# Designing a minibinder against a methylamine utilization protein

The starting design is a 68-residue helical minibinder that lays its second, third and fourth helices against the strands and loops of its target, a methylamine utilization protein from Betaproteobacteria. Every structure here is a prediction, and all statements about binding are inferred from those models, not from measurement.

Target sequence: MAWPVLAGTLVVEVRDGAARPLPEAVVFLESAQARRQVRPLDKAEMGQAGKQFVPQVLVVTTGTAVDFPNRDTVRHHVYSFSPVKKFELKLYIGTPSQPVLFDQPGIAVLGCNIHDQMVGWIVIVDTPYYGRTAEQGQVLLDKLPPGNYRLRTWHPGLPVGAAALDQAVTVPAEGQLSVTVRLTGVRP

Starting binder: SITNLTEEEAYEYLRLFLEEMERKGLEPEFDTIAEFAEKQGMDHFAFKELNKALFKVFEPEEYRRLAQ

The two are predicted to dock like this:
């Protein structure tokens, strides 16, 4: 006897305080069920090239170990002072022998102690249900178990230490729900 | 909280940090300067300036070489 497949789809449109589409926002769905299903990513990296973090925003799941390959010809001194993960990788080229474990959910802001313009973010999510908004500010999250979730929305233009926006959403047993999120306080 | 430091302010905080380390018999390193900055209420941007000042004082030639 086959069990019915119960899966919903959520389309999230993110707009800034001026109602303009907001690309590159991080959207994730939290629930007790989602937390039980989340698994560390097998492979994740935040590299450096052209004196920039690549990607500038990395989304990983709780328990993910991240490599920091320096692909520039100059050394970098990578660090984080964020409560979720404080660490440093002193002056290096290439890939450090030990990845950095991110075992707590939250947002880490990364910098380089040498190059002031280098800034990056690692968003650690406690859910398998997440995505990034595209050019028109939209992201589709599919194959969602139906039920109640906390819909979280974040963008690197928010002030340092700002929490992801938090709103309740109920994912239907089948079909699609559309939600528009207004994220205020995002710097251009 | 404290956000962004001028270079002069960063050196002032660095002096206070180094004096505290000497009094406590602790090494000036990432863990100790991060704890100090946290107690001061610094954010990421303020900490960046303080941590950079530490590097400049202890590794001035290396800093100049890399910052070019």
């Amino acid at each position: 006897m086959a069990w019915p497949v119960l899966a919903g789809t959520l389309v999230v449109e993110v707009r800034d305080g001026a109602a303009r589409p907001l690309p590159e926002a991080v959207v994730f769905l939290e629930s007790a069920q989602a937390r039980r299903q989340v698994r560390p990513l097998d492979k994740a990296e935040m590299g450096q090239a052209g004196k920039q973090f690549v990607p500038q925003v990395l989304v990983v799941t709780t328990g993910t170990a991240v490599d920091f390959p320096n692909r520039d010809t100059v050394r970098h001194h990578v660090y984080s002072f964020s409560p979720v993960k404080k660490f440093e990788l002193k002056l290096y080229i290439g890939t450090p022998s030990q990845p950095v474990l991110f075992d707590q959910p939250g947002i880490a802001v990364l910098g380089c102690n040498i190059h002031d313009q280098m800034v990056g973010w690692i968003v650690i999510v406690d859910t398998p249900y997440y995505g990034r908004t595209a050019e028109q500010g939209q992201v589709l999250l599919d194959k969602l178990p139906p039920g109640n979730y906390r819909l979280r929305t974040w963008h690197p233009g928010l002030p340092v230490g700002a929490a992801a926006l938090d709103q309740a959403v109920t994912v239907p047993a089948e079909g699609q729900l559309s939600v528009t999120v207004r994220l205020t306080g995002v710097r251009p | 909280s404290i956000t962004n430091l001028t270079e002069e302010e960063a050196y002032e905080y660095l002096r206070l940090f180094l004096e505290e380390m000497e009094r406590k018999g602790l090494e000036p390193e990432f863990d100790t300067i991060a704890e100090f900055a946290e107690k001061q209420g610094m954010d990421h941007f303020a900490f960046k300036e303080l941590n950079k000042a530490l590097f400049k004082v202890f590794e001035p030639e290396e800093y100049r070489r890399l910052a070019q």

Helix 2 lies over the target's Phe81 and Lys86 to Glu88. Helix 3 runs from target Tyr79 and Val109 to the loop spanning Asn113 to Asp116, and helix 4 reaches target Arg75, Leu91 and Ile114. Each trial changes the binder and is compared with the parent sequence, the best design up to that point.

## Trial 1: Phe47Ile

Binder Phe47, in helix 3, packs against target Tyr79 and Phe81. Can a branched aliphatic side chain do the same job?

Predicted binding is much weaker, and the model no longer places the binder with confidence. Isoleucine is hydrophobic, but it probably cannot replace the broad ring lying against two aromatic partners.

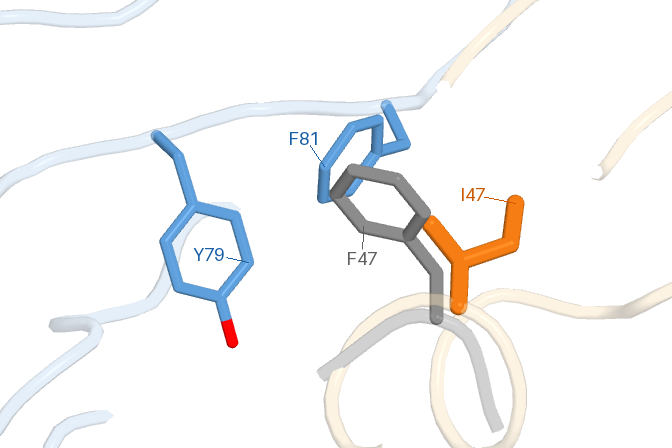
Phe47Ile beside target Tyr79 and Phe81, with the old side chain in gray, the new one in orange and target residues in blue. Dashes in these pictures mark polar contacts in a single prediction; a bond that most other predictions lack is treated as absent in the text.

## Trial 2: Lys48Val/Leu66Lys/Ala67Arg

Binder Lys48 hydrogen-bonds to the backbone of target Asp116. In helix 4, Leu66 rests on target Arg75, Leu91 and Ile114, while Ala67 grazes Ile114. What happens when all three change?

The combination is predicted to be damaging, and no reliable pose emerges. Losing the hydrogen bond or bringing positive charge near Arg75 could each contribute, but the effects cannot be separated. The parent sequence stays.

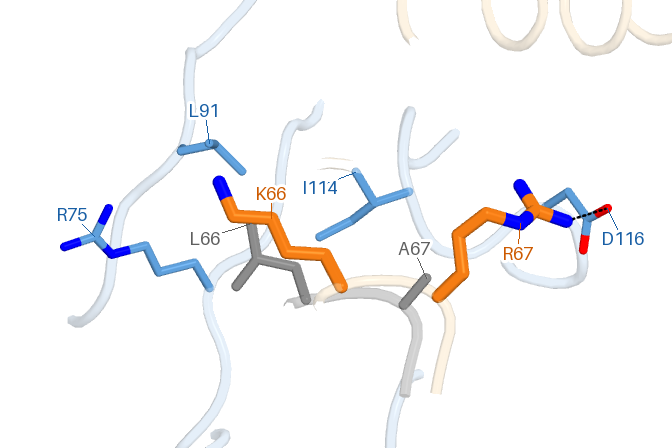
Leu66Lys and Ala67Arg, with target Arg75, Leu91, Ile114 and Asp116.

## Trial 3: Asn51Glu

Binder Asn51, in helix 3, packs against target Asn113 and shares a backbone hydrogen bond with it. How does an acid fare here?

Predicted binding is weaker. Glu51 still touches Asn113, but the hydrogen bond is gone and its carboxylate sits near target Glu88, where repulsion is a likely cost.

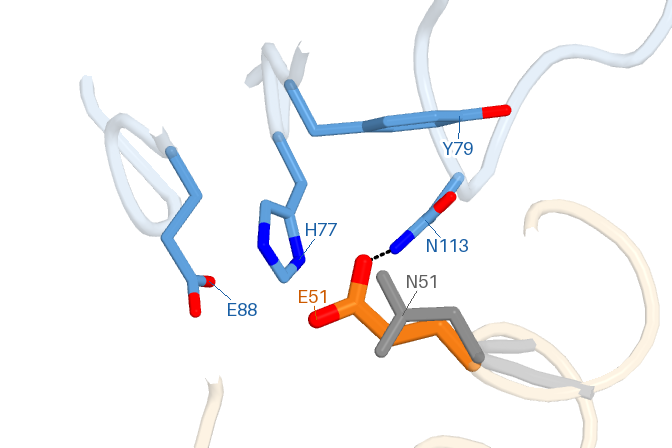
Asn51Glu among target His77, Tyr79, Glu88 and Asn113.

## Trial 4: Leu66Tyr

Besides touching target Arg75, Leu91 and Ile114, binder Leu66 makes a backbone hydrogen bond to His115. What does a larger, polar ring do in its place?

It is predicted to be advantageous, and Tyr66 enters the parent sequence. The tyrosine trades target Leu91 for Val74, keeps the other contacts and hydrogen-bonds to Arg75, although binder Glu62 loses its salt bridge to that arginine. The position seems to suit a side chain that combines packing with a polar group.

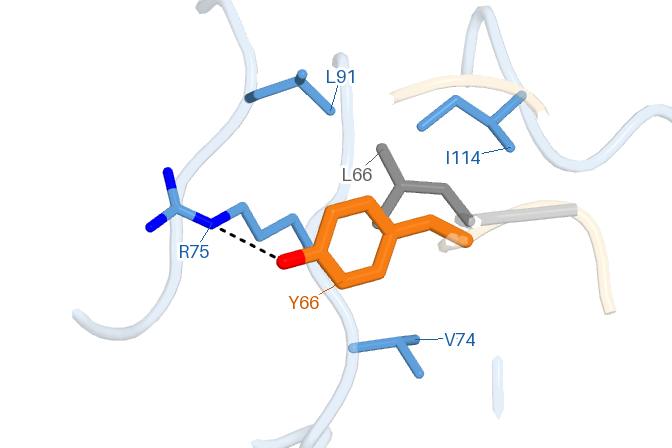
Leu66Tyr with target Val74, Arg75, Leu91 and Ile114.

## Trial 5: Phe55Val/Tyr66Met

Binder Phe55, in helix 3, covers target His77, Leu91 and Ile114, and Tyr66 engages Val74, Arg75 and Ile114. Can aliphatic residues stand in for both rings?

Predicted binding is far weaker, with no dependable placement of the binder. Less packing surface and the missing hydroxyl are plausible causes, though this trial cannot divide the blame.

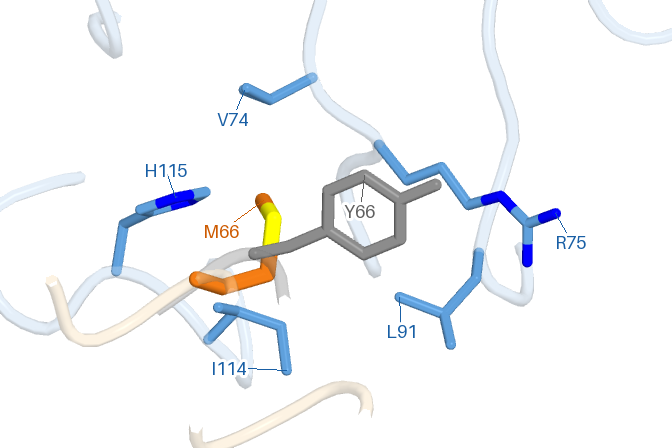
Tyr66Met near target Val74, Arg75, Leu91, Ile114 and His115.

## Trial 6: Phe30Lys

Binder Phe30, in helix 2, lies against target Tyr79, Lys86, Phe87 and Glu88. With an acid among those neighbours, how does lysine compare?

The substitution is predicted to be severely damaging, and the pose becomes uncertain. Any attraction to Glu88 apparently fails to repay the loss of aromatic packing.

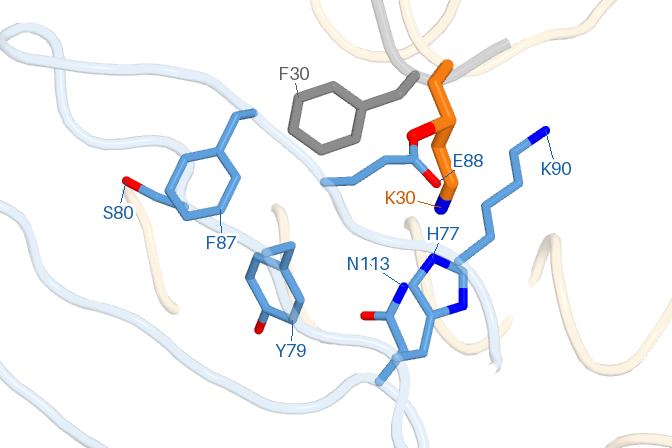
Phe30Lys with surrounding target residues, including Tyr79, Phe87 and Glu88.

## Trial 7: Glu38Ser/His44Trp

Binder Glu38, in helix 2, forms a salt bridge with target Lys86, and His44, in helix 3, touches Tyr79 and Val109. What follows from shrinking one and enlarging the other?

Predicted binding is stronger, so both are carried forward. Ser38 hydrogen-bonds to target Lys86, while Trp44 packs on Val109 and Val160. The large indole may suit those nonpolar valines, but neither substitution can be credited alone.

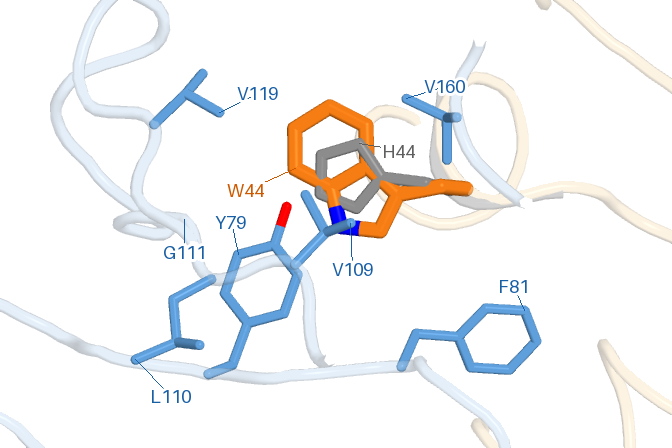
His44Trp with nearby target residues, including Tyr79, Val109 and Val160.

## Trial 8: Glu49Lys

Binder Glu49, in helix 3, has no steady partner in the current model, though it began near target Asp116. Does reversing its charge matter?

The reversal is predicted to be advantageous and joins the parent sequence. Lys49 has no lasting contact either, but binder Lys52 gains hydrogen bonds to the backbones of target Asn113 and Ile114, while Phe55 leaves His77. A better charge match with Asp116 is possible, although no direct contact explains the gain.

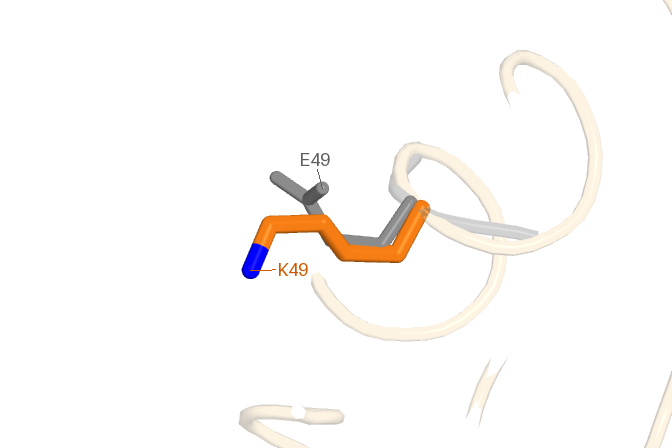
Glu49Lys, with no target residue close enough to be drawn.

## Trial 9: Phe55Tyr/Glu59Leu

Binder Phe55 now sits on target Leu91 and Ile114, and Glu59, in a loop, only brushes Lys90. What comes of adding a hydroxyl to one and making the other nonpolar?

Predicted binding is weaker. Tyr55 moves to target His77 and Lys90 and hydrogen-bonds to Glu88, while Leu59 scarcely reaches Leu91. The ring's departure from its hydrophobic partners may be the cost, though two residues have changed.

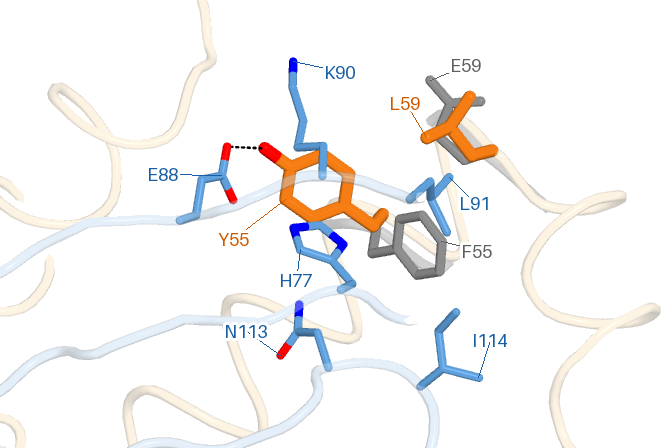
Phe55Tyr and Glu59Leu with target His77, Glu88, Lys90, Leu91 and Ile114.

## Trial 10: Ala10Val/Asp43Ala/Phe55Tyr

Binder Ala10, in helix 1, has no steady target contact, and the loop residue Asp43 skims target Phe81. Does changing them alter how tyrosine fares in place of Phe55, the partner of target Leu91 and Ile114?

This set is predicted to be damaging. Val10 and Ala43 add no contacts, and Tyr55 touches target His77, Lys90 and Leu91 but not Ile114. Binder Asn51 and Lys52 also lose contacts with target Asn113. Suspicion falls on the tyrosine, which both trials share.

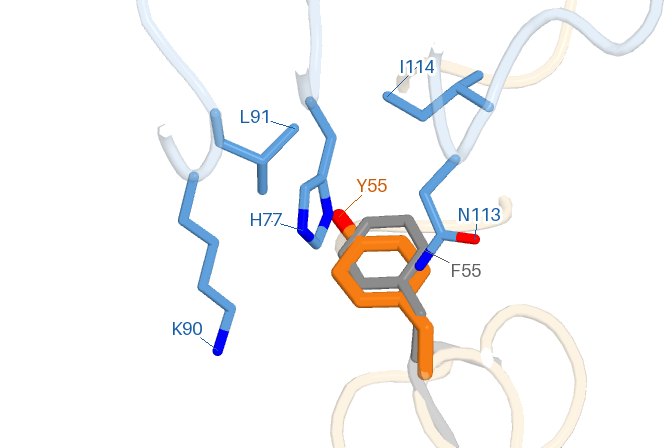
Phe55Tyr with target His77, Lys90, Leu91, Asn113 and Ile114.

## Trial 11: Phe55Tyr

What does the hydroxyl do by itself, when added to the binder ring that packs on target Leu91 and Ile114?

Predicted binding is again weaker, so the tyrosine alone is enough to cause a loss. It shifts to target His77 and Lys90 and hydrogen-bonds to Glu88. All three Tyr55 variants lose Ile114, which suggests that this hydrophobic contact is worth more than a new polar one.

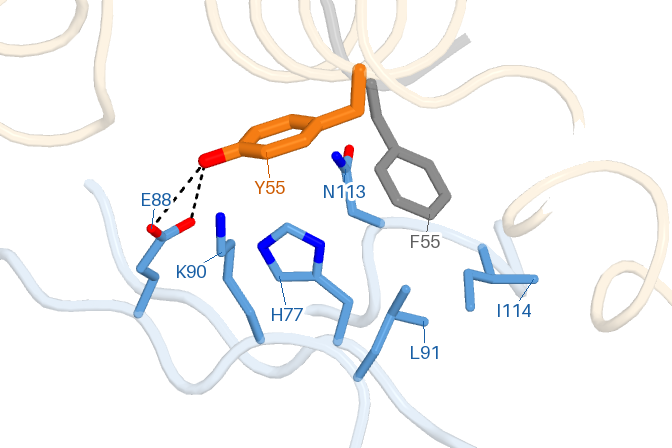
Phe55Tyr alone, with target His77, Glu88, Lys90, Leu91 and Ile114.

## Trial 12: Glu35Arg

Binder Glu35, in helix 2, makes no consistent contact with the target. What does a charge reversal do here?

It is predicted to be tolerated, with no clear gain, and the parent sequence stays. Arg35 finds no partner either. Binder Ser38 loses its hydrogen bond to target Lys86, hinting that this bond contributes little.

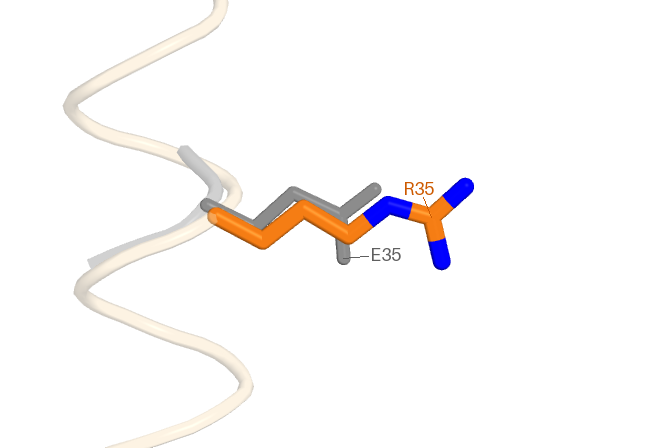
Glu35Arg, with no target residue near enough to show.

## Trial 13: Lys52Leu

Binder Lys52, in helix 3, hydrogen-bonds to the backbones of target Asn113 and Ile114 and forms a salt bridge with Asp116. Can leucine serve against this loop?

Predicted binding is much weaker. Leu52 makes only glancing contact with Asn113 and Ile114. Lacking lysine's reach and charged amino group, it cannot reproduce the polar network, which probably explains the drop.

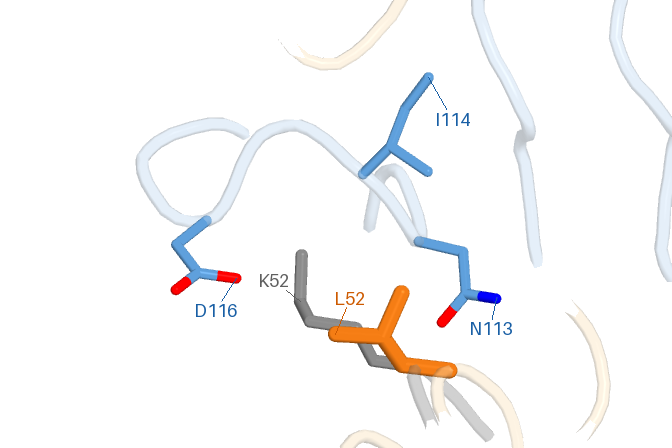
Lys52Leu facing target Asn113, Ile114 and Asp116.

## Trial 14: Ala34Val

Binder Ala34, in helix 2, packs on target Phe81. What difference does a little more bulk make?

Predicted binding is essentially unchanged, and the substitution is not adopted here. Val34 keeps Phe81 and reaches target Lys86, but binder Phe30 loses Lys86, so the two changes may cancel.

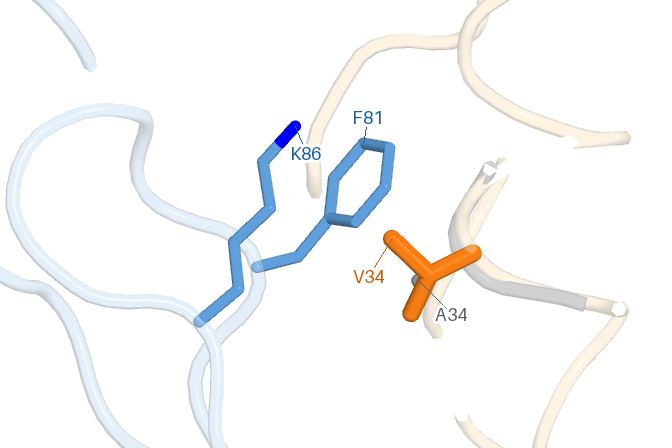
Ala34Val next to target Phe81 and Lys86.

## Trial 15: Ala34Val/Glu62Asp/Tyr66Glu

Binder Ala34 touches target Phe81. In helix 4, Glu62 rests on target Leu91, and Tyr66 on Val74, Arg75 and Ile114. How does the valine fare together with a shorter acid at 62 and a new acid at 66?

Predicted binding is stronger, and all three enter the parent sequence. Asp62 and Glu66 both form salt bridges with target Arg75. Glu66 also hydrogen-bonds to that residue's backbone and keeps Ile114, though binder Arg65 now brings a like charge near Arg75. Since Val34 alone made little difference, the acids probably supply the gain, in unknown shares.

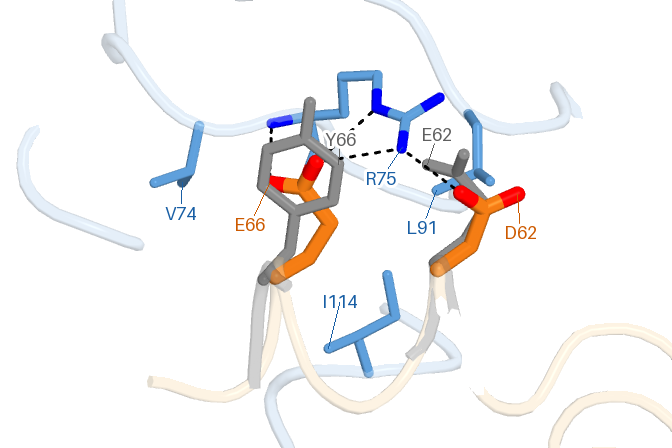
Tyr66Glu and Glu62Asp with target Val74, Arg75, Leu91 and Ile114.

## Trial 16: Phe47Ile

Binder Phe47 still lies against target Tyr79 and Phe81. Does isoleucine behave differently now that the surrounding interface has changed?

Once more, it is predicted to be severely damaging. Ile47 keeps Phe81 but loses Tyr79, as does binder Phe30. Several binder residues gain contact with Phe81, yet this apparently cannot replace a ring spanning both aromatics.

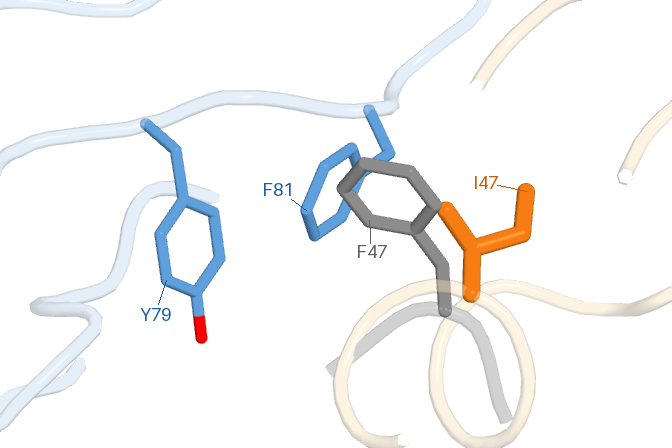
Phe47Ile in the updated binder, with target Tyr79 and Phe81.

## Trial 17: Phe55Val

Binder Phe55 continues to cover target Leu91 and Ile114. What happens when valine replaces it with no accompanying substitution?

Predicted binding is far weaker. Val55 touches only target Asn113, apparently too short to reach the hydrophobic pair. This substitution could therefore account for much of the loss in trial 5.

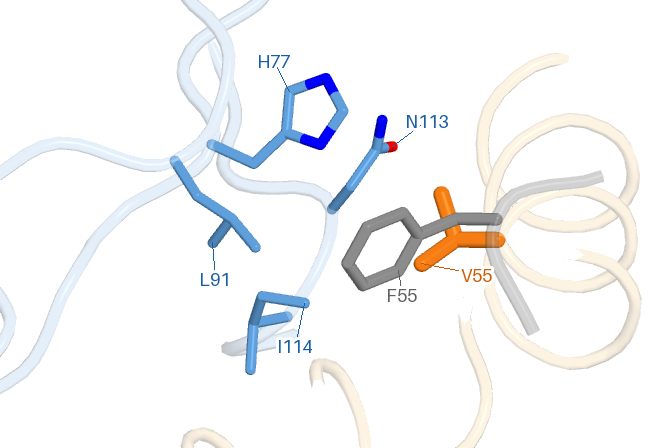
Phe55Val with target His77, Leu91, Asn113 and Ile114.

## Trial 18: Glu66Ile

Binder Glu66 holds target Arg75 through a salt bridge and a hydrogen bond, packs on Ile114 and shares a backbone hydrogen bond with His115. How does a purely nonpolar residue compare?

Isoleucine is predicted to be highly damaging. It packs on target Arg75, Leu91 and Ile114, but the polar bonds vanish, along with binder Asp62's salt bridge. Packing alone seems a poor replacement for that network.

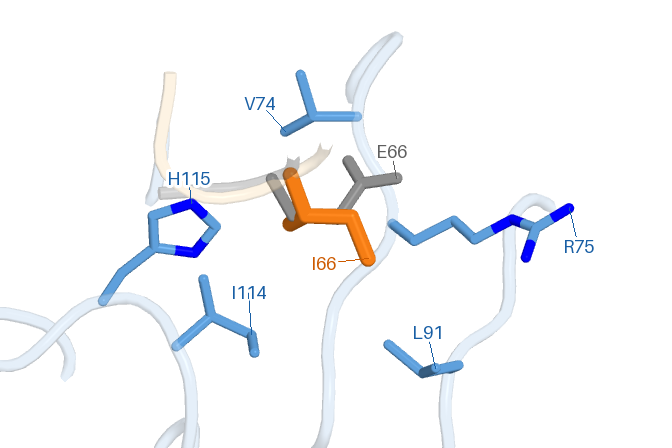
Glu66Ile with target Val74, Arg75, Leu91, Ile114 and His115.

## What this target wants

The best design is the one from trial 15, which differs from the start by Ala34Val/Glu38Ser/His44Trp/Glu49Lys/Glu62Asp/Leu66Glu. Its predicted binding is much stronger than the starting design's, and its interface is modelled with confidence.

Final binder: SITNLTEEEAYEYLRLFLEEMERKGLEPEFDTIVEFASKQGMDWFAFKKLNKALFKVFEPEDYRREAQ

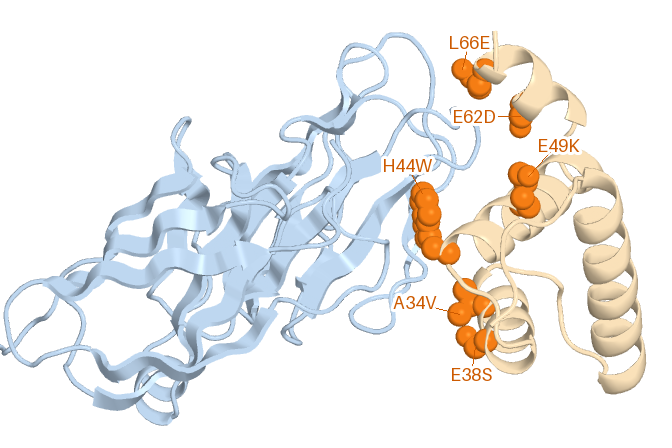
The final complex, with the target in pale blue, the binder in pale orange and the side chains that differ from the start as orange spheres.

The predictions favor three phenylalanines on the binder: Phe30 against target Tyr79 and Phe87, Phe47 across Tyr79 and Phe81, and Phe55 on Leu91 and Ile114. Around them, they favor charges matched to the target, with binder Lys52 at the Asn113 to Asp116 loop and acids at 62 and 66 beside Arg75. Lysine at 49 is also preferred, apparently for indirect reasons. Trp44, over target Val109 and Val160, is supported only in combination with Ser38, while positions 34 and 35 accept the changes tried.

The models argue against smaller aliphatic residues at binder positions 47 and 55, a hydroxyl on the ring at 55, lysine at 30, and an acid at 51 near target Glu88. They also disfavor trading the charged groups at 52 and 66 for hydrophobic bulk.